Q: A methionine sits at the end of a target helix, beside a phenylalanine. The target is a helix-hairpin-helix DNA-binding motif class 1 domain-containing protein from Moraxella lincolnii, and the binder is a nanobody, numbered sequentially along its chain.

Target: MVVIIATINAMLTYTPLMLTSLLKSDCMQYDEQHRPMVNINRADEATLTTLEGIGSSKAQAIILYREMFGGFANVDELAKVKGIGQKTVDNNRDRLSVID

Starting nanobody: QVQLVESGGGLVQAGDSLRVSCAGSGFTFSDYPLGWFRQAPGKEREFVASIPSDGGTRYADSVRGRFTISRDNAESMMYLQMNSLKPEDTAVYYCAAIEIYDLGGGYYFGFAYWGQGTQVTVSS

Co-folded model of the target and the binder:
């Protein structure tokens, strides 16, 4: 109880500088970092093209692969699609999934 | 030159059966995963069935139990037997083949080759 009140007081006392820094940096970063996860086994072409380095041609190849082979077993299998290398997978890894 | 040519489309009544065929040339047919896709007016092209080179078949839920995919590698032919046809099966049907590369450590997937399509129309 006392620790919680002291912590809240400390935040209120330093609020002008700390709040400004948090709002400018962390809120903008959270908005950018909270982009939706992309399930490569279900996402449509438009959603797949939101991935960095993935244009319409590569998105269509991803869809074709999953339909013909029953899907990707893990996100690293994405690099088996021609034109998609491991660097592209790694650059998007925090947004990629194979399950909901 | 890789070529895929569909045939066997036509106008049928609901409940009828129809078989569409895909002839391949210019490549080693047995090495390619093959599939059927369809596109109805105003809709995106959708998966219908696939038959990878190892023979495992897959079907879209909307056609499972009614459609059967097969391939004859000796004749370089793929078939789609469509039974119990419904008006919603009306579409242009495309066959497809996917290039596979072996670069060590597994298969890599290249370009898809598509046929010109064959029209299937199912009237009620």
């Amino acid at each position: 109880m006392v620790v919680i009140i002291a912590t809240i007081n400390a935040m209120l006392t330093y609020t002008p500088l700390m709040l400004t820094s948090l709002l400018k940096s962390d809120c903008m970063q959270y908005d950018e970092q909270h982009r939706p996860m992309v399930n490569i086994n279900r996402a449509d072409e438009a959603t797949l093209t939101t991935l960095e380095g993935i244009g319409s041609s590569k998105a269509q190849a991803i869809i074709l692969y999953r339909e013909m082979f029953g899907g990707f077993a893990n996100v690293d299998e994405l690099a088996k699609v021609k034109g998609i290398g491991q660097k592209t997978v790694d650059n998007n890894r925090d947004r990629l999934s194979v399950i909901d | 030159q890789v070529q895929l040519v569909e045939s066997g489309g036509g106008l049928v009544q609901a409940g009828d059966s129809l078989r569409v065929s895909c002839a391949g040339s210019g490549f080693t047919f047995s090495d390619y995963p093959l599939g059927w896709f369809r596109q109805a007016p105003g809709k995106e092209r959708e998966f219908v069935a696939s038959i990878p080179s190892d023979g495992g078949t897959r079907y879209a839920d909307s056609v499972r139990g009614r459609f059967t995919i097969s391939r004859d590698n000796a004749e370089s032919m793929m078939y789609l037997q469509m039974n119990s046809l419904k008006p919603e099966d009306t579409a242009v049907y495309y066959c497809a083949a996917i290039e596979i590369y072996d670069l060590g450590g597994g298969y890599y997937f290249g370009f898809a080759y598509w046929g010109q399509g064959t029209q299937v129309t199912v009237s009620s």

How does it sit?

A: The nanobody's S50 touches that methionine, the target's M68, and hydrogen-bonds to its backbone. Framework residues cover the target's L64 and E67, while CDR3 reaches its K80 and K82. All structures and binding effects here are computed judgments of a modelled interface, not measurements.

Q: What happens when the nanobody takes S to T at position 50, I to M at position 98 and F to Q at position 109?

A: Predicted affinity decreases, and no reliable pose emerges. The original residues touch the target's L64, Y65, M68 and F69, so the swaps may disturb a hydrophobic patch, though none can be singled out.

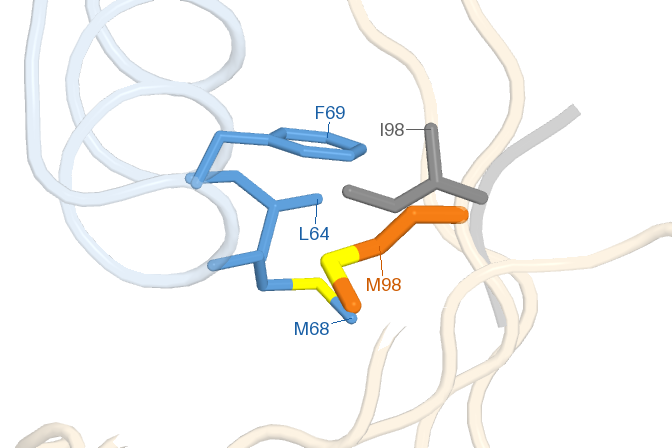
I to M at position 98, overlaid on the parent's pose near target L64, M68 and F69, with the old side chain gray, the new orange and the target blue. Here and below, any dashes link polar atoms that lie close in one sampled model; the text goes by what most predictions agree on, which may be fewer bonds.

Q: And Y to N at position 108, F to R at position 109 and F to I at position 111?

A: The calculation disfavors this mutant and cannot place it confidently. CDR3 gives up aromatic contacts with the target's Y65, F69 and K80, and an arginine may be unwelcome beside the target's lysines.

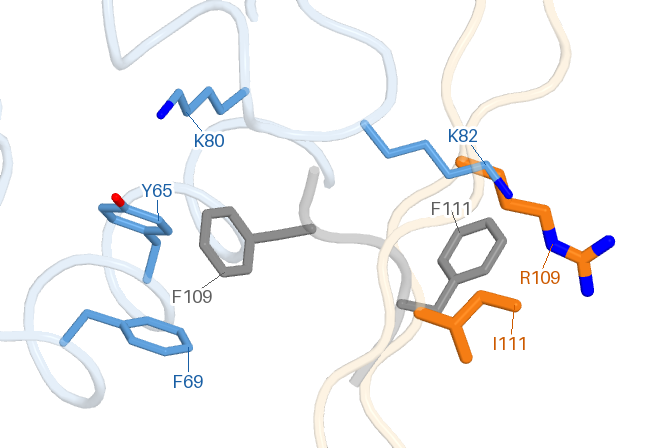
F to R at position 109 and F to I at position 111, overlaid near target Y65, F69, K80 and K82.

Q: What about P to A at position 33, in CDR1?

A: This is predicted to boost binding, and the mutant becomes the parent for subsequent swaps. Alanine keeps proline's contact with the target's F69, and the nanobody's P52 and I100 now join it. The smaller residue probably lets them close around the ring.

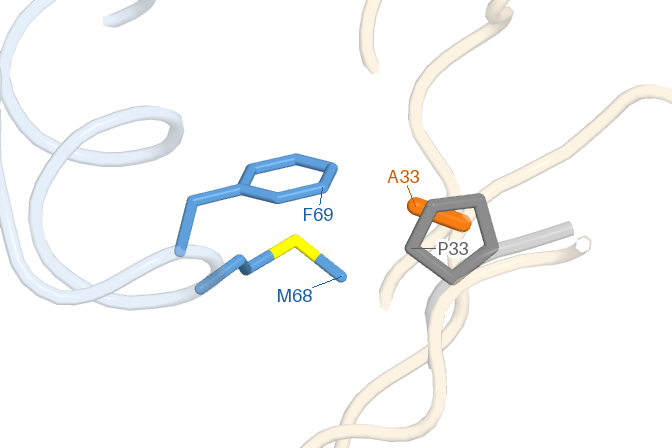
P to A at position 33, beside target M68 and F69.

Q: How about Y to F at position 107, F to D at position 111 and A to Y at position 112?

A: Predicted affinity increases, and all three carry forward. D111 adds a salt bridge to the target's K82. Where alanine only grazes the target's L64, Y112 lies against A61 and L64 and hydrogen-bonds to Q60 and the S57 backbone. Position 107 still just brushes the target's K80. Either the charge pairing or the added helix coverage could contribute.

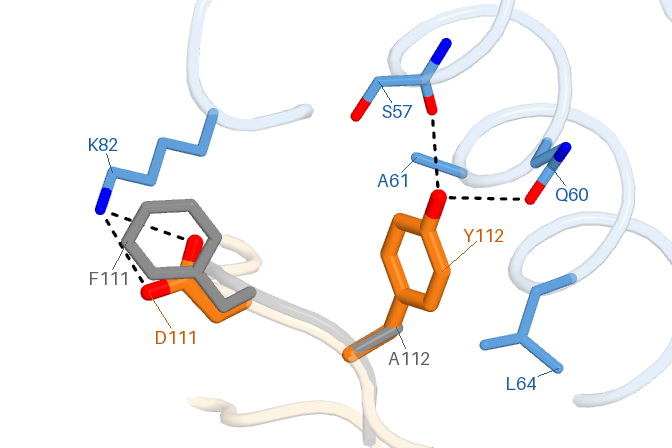
A to Y at position 112 and F to D at position 111, with target S57, Q60, A61, L64 and K82.

Q: What does I to L at position 98 do?

A: It is favored by the calculation and is kept. This CDR3 residue trades contact with the target's M68 for Y65. Leucine branches farther from the backbone, which may fit this hydrophobic surface better.

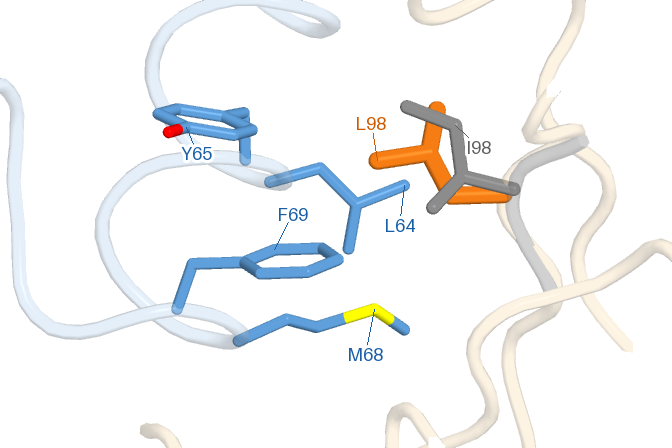
I to L at position 98, near target L64, Y65, M68 and F69.

Q: And S to R at position 50 with L to N at position 98?

A: Predicted affinity decreases sharply, with no dependable pose. A long, charged residue replaces the serine against the target's M68, and a polar one replaces the leucine against its Y65. Either could spoil the fit.

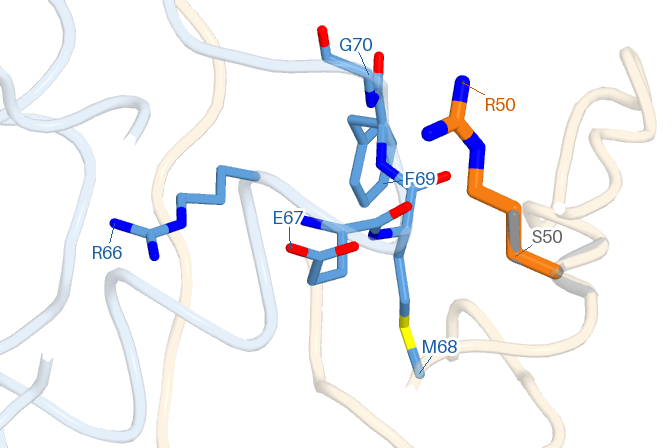
S to R at position 50, overlaid on the parent's pose near target E67, M68 and F69.

Q: What about R to S at position 58, in CDR2?

A: That is predicted to diminish binding. Arginine hydrogen-bonds to the target's E67 backbone and lies along F69 and G70. Serine holds no lasting contact, presumably because it is too short.

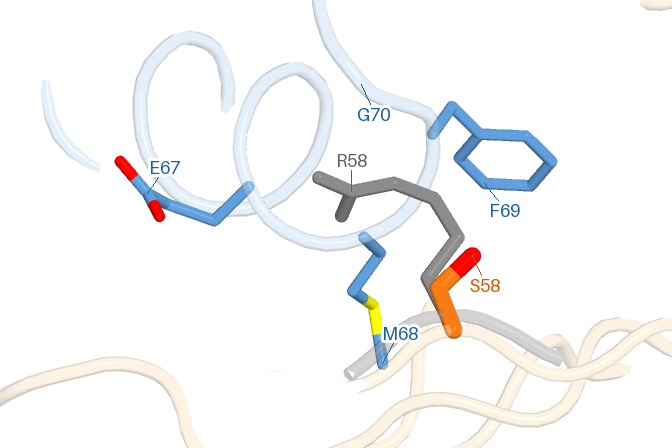
R to S at position 58, near target E67, F69 and G70.

Q: How do G to E at position 106 and F to V at position 109 fare?

A: The calculation favors the pair, giving a new parent. E106 forms a salt bridge with the target's K80, where glycine has no steady contact. V109 retains phenylalanine's contact with the target's Y65 and its backbone hydrogen bonds to K80 and K82, while trading side-chain contact with F69 and K80 for V81. The nanobody's L98 also regains M68. Neither swap can take sole credit.

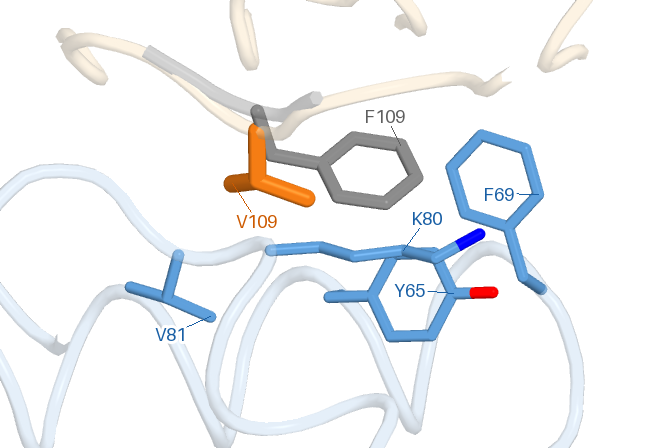
F to V at position 109, among target Y65, F69, K80 and V81.

Q: Then L to I at position 34, R to H at position 58 and Y to R at position 108?

A: Predicted affinity is essentially unchanged, and the parent stays. H58 keeps the target's F69 but loses G70 and the E67 hydrogen bond. R108 still touches the target's K80 and adds a bond to the A79 backbone, while the nanobody's E106 loses its salt bridge. Position 34 remains peripheral. Gains and losses may cancel.

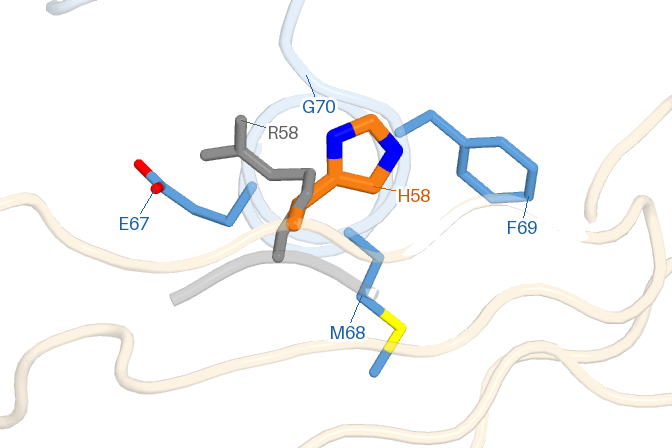
R to H at position 58, near target E67, F69 and G70.

Q: What about S to R at position 50, A to W at position 96 and F to Y at position 107?

A: The calculation strongly disfavors them. R50 hydrogen-bonds to the target's E67 backbone instead of M68, W96 presses against L64, and position 107 moves from Y65 to F69. The nanobody's A33 and P52 both lose F69, suggesting that added bulk displaces the interface.

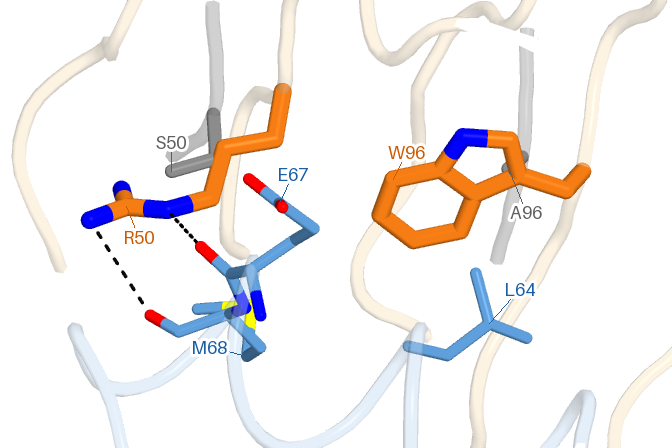
S to R at position 50 and A to W at position 96, with target L64, E67 and M68.

Q: And F to L at position 107?

A: Predicted binding holds about level, so the parent keeps phenylalanine. The ring rests on the target's Y65, whereas leucine only skims Y65, F69 and K80. That ring contact seems dispensable.

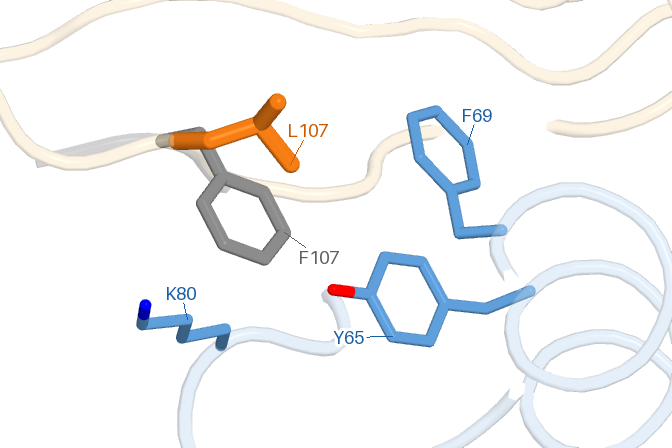
F to L at position 107, near target Y65, F69 and K80.

Q: What does S to Y at position 50 do?

A: It is predicted to diminish binding greatly. Tyrosine touches the target's M68 and F69 but forfeits the backbone hydrogen bond, and the nanobody's P52 and R58 lose F69. Other residues pick up F69 without compensating, so this spot probably needs a small side chain.

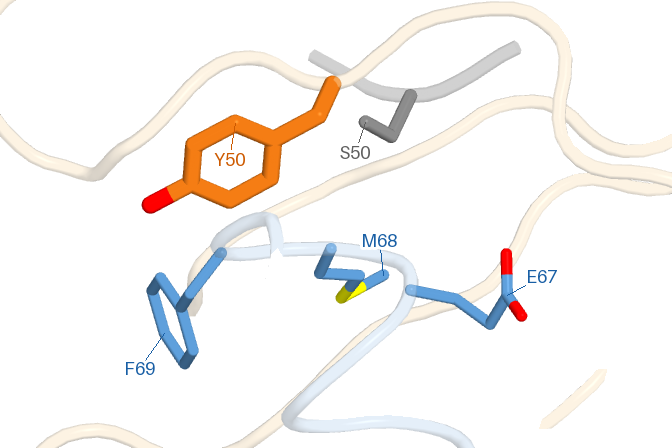
S to Y at position 50, beside target E67, M68 and F69.

Q: How about A to Y at position 33?

A: Predicted affinity decreases steeply. Tyrosine still meets the target's F69, but the nanobody's P52 and R58 lose it, and V109 loses the target's V81. As with proline, a residue larger than alanine seems to keep its neighbours away.

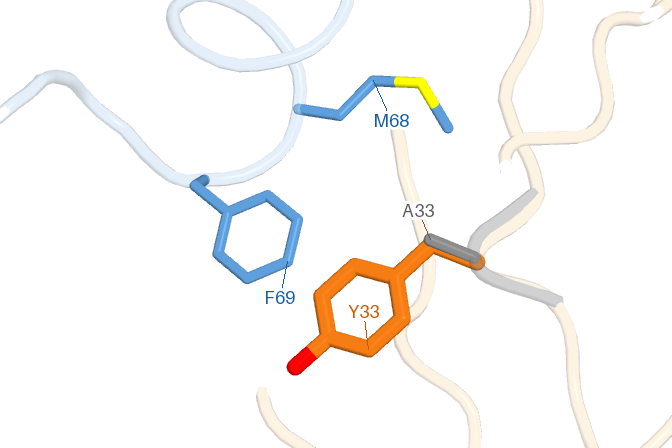
A to Y at position 33, near target M68 and F69, with the parent overlaid on the new pose.

Q: And P to L at position 52, Y to Q at position 108 and V to Q at position 109?

A: This mutant is heavily disfavored by the calculation, and its pose shifts. L52 keeps the target's F69, but Q108 leaves K80, and Q109 loses Y65, V81 and both backbone hydrogen bonds. The nanobody's E106 salt bridge also disappears. The glutamines may unseat CDR3, although position 52 could contribute.

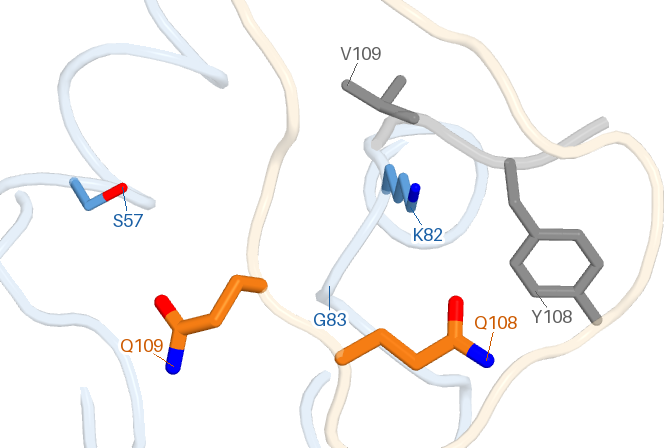
V to Q at position 109 and Y to Q at position 108, near target S57, K82 and G83, with the parent overlaid.

Q: What about I to V at position 100 with Y to F at position 112?

A: Together they are predicted to boost binding, and both stay. F112 gives up the hydrogen bond to the target's S57 but still covers S57, Q60, A61 and L64, so the ring seems to matter more than the hydroxyl. V100 withdraws from the target's F69, which the nanobody's F107 now touches, and framework W114 gains a hydrogen bond to the target's Q60.

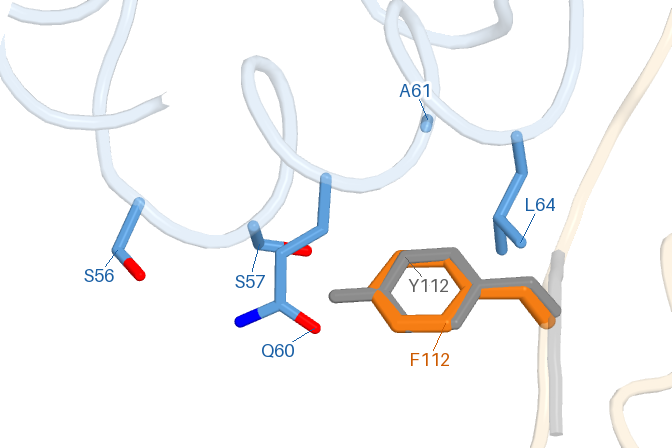
Y to F at position 112, against target S57, Q60, A61 and L64.

Q: How does G to I at position 35 fare?

A: Predicted affinity decreases. Isoleucine meets the target's L64 and M68, where glycine only grazes M68. However, the nanobody's S50 loses its hydrogen bond, and A33 and P52 slide from the target's F69 to M68. Glycine probably leaves room the methionine needs.

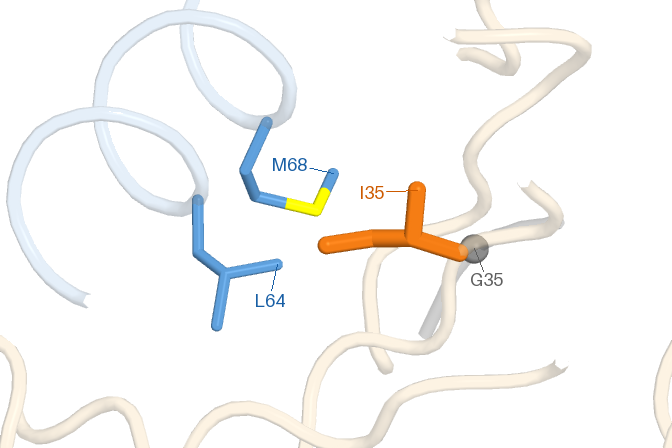
G to I at position 35, beside target L64 and M68.

Q: And G to R at position 110 with F to R at position 112?

A: These are predicted to diminish binding severely, leaving no trustworthy pose. The ring covering the target's A61 and L64 is gone, and positive charge replaces a glycine beside its K82. Both lost packing and repulsion are plausible causes.

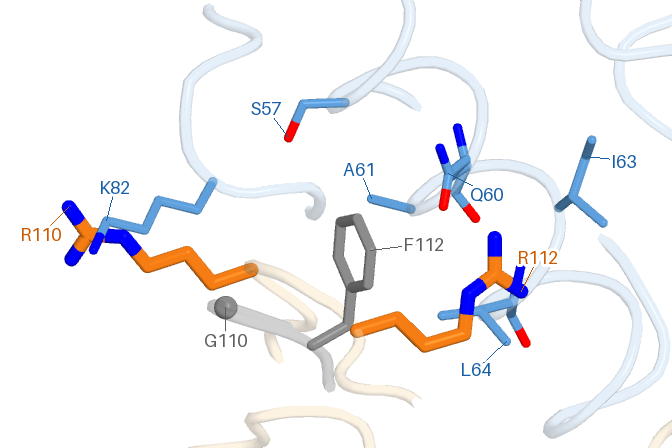
F to R at position 112 and G to R at position 110, overlaid near target A61, L64 and K82.

Q: What about R to F at position 58 with F to W at position 112?

A: The calculation disfavors this mutant by a wide margin. F58 keeps the target's F69 and G70 but loses the E67 hydrogen bond. W112 leaves the target's S57, Q60 and A61, touching L64 and M68 instead, while the nanobody's L98 loses L64 and Y65. Tryptophan may be too large, but its effect is not isolated.

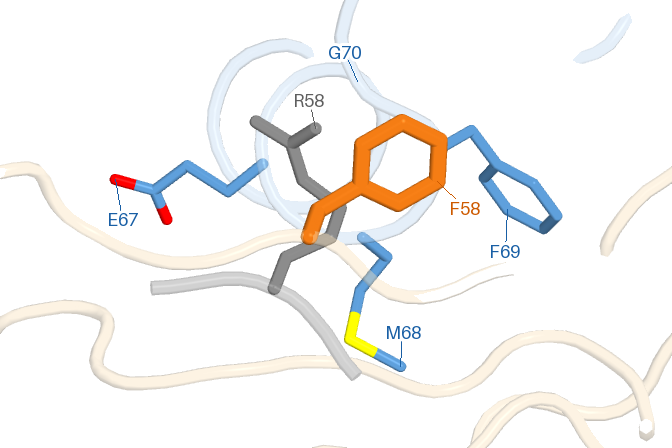
R to F at position 58, near target E67, F69 and G70.

Q: Which design comes out best overall?

A: The parent that acquires V100 and F112. Its modelled interface is confident, and its predicted affinity is far above the start's.

Final nanobody: QVQLVESGGGLVQAGDSLRVSCAGSGFTFSDYALGWFRQAPGKEREFVASIPSDGGTRYADSVRGRFTISRDNAESMMYLQMNSLKPEDTAVYYCAALEVYDLGGEFYVGDFYWGQGTQVTVSS

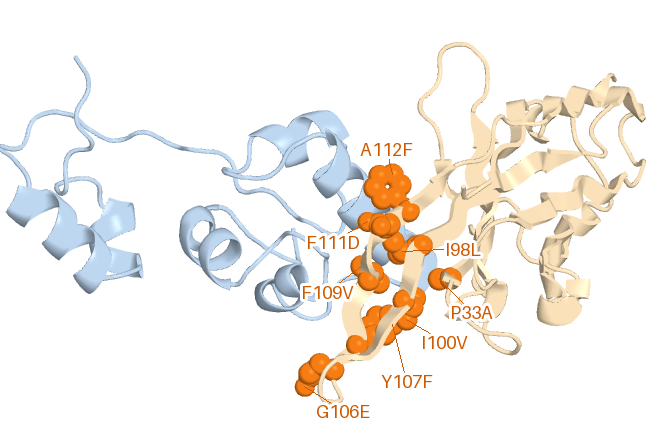
The final complex, target pale blue and nanobody pale orange, with side chains that differ from the start as orange spheres.

Q: What does this target want from a binder?

A: The predictions favor room around the target's M68 and F69: small nanobody residues at 33, 35 and 50, with serine bonding to the M68 backbone, and a side chain at 58 that reaches F69. They favor leucine at 98 against the target's L64, Y65 and M68. In combination with other swaps, they also favor phenylalanine at 112 along the target helix, valine at 109 with its backbone bonded to the target's K80 and K82, and acidic residues at 106 and 111 pairing with those lysines.

They argue against bulk at 33, 35 and 50, and against serine at 58. Less certainly, since these swaps come in groups, they disfavor polar or positive residues at 98 and 109, arginine at 110 or 112, and tryptophan at 112.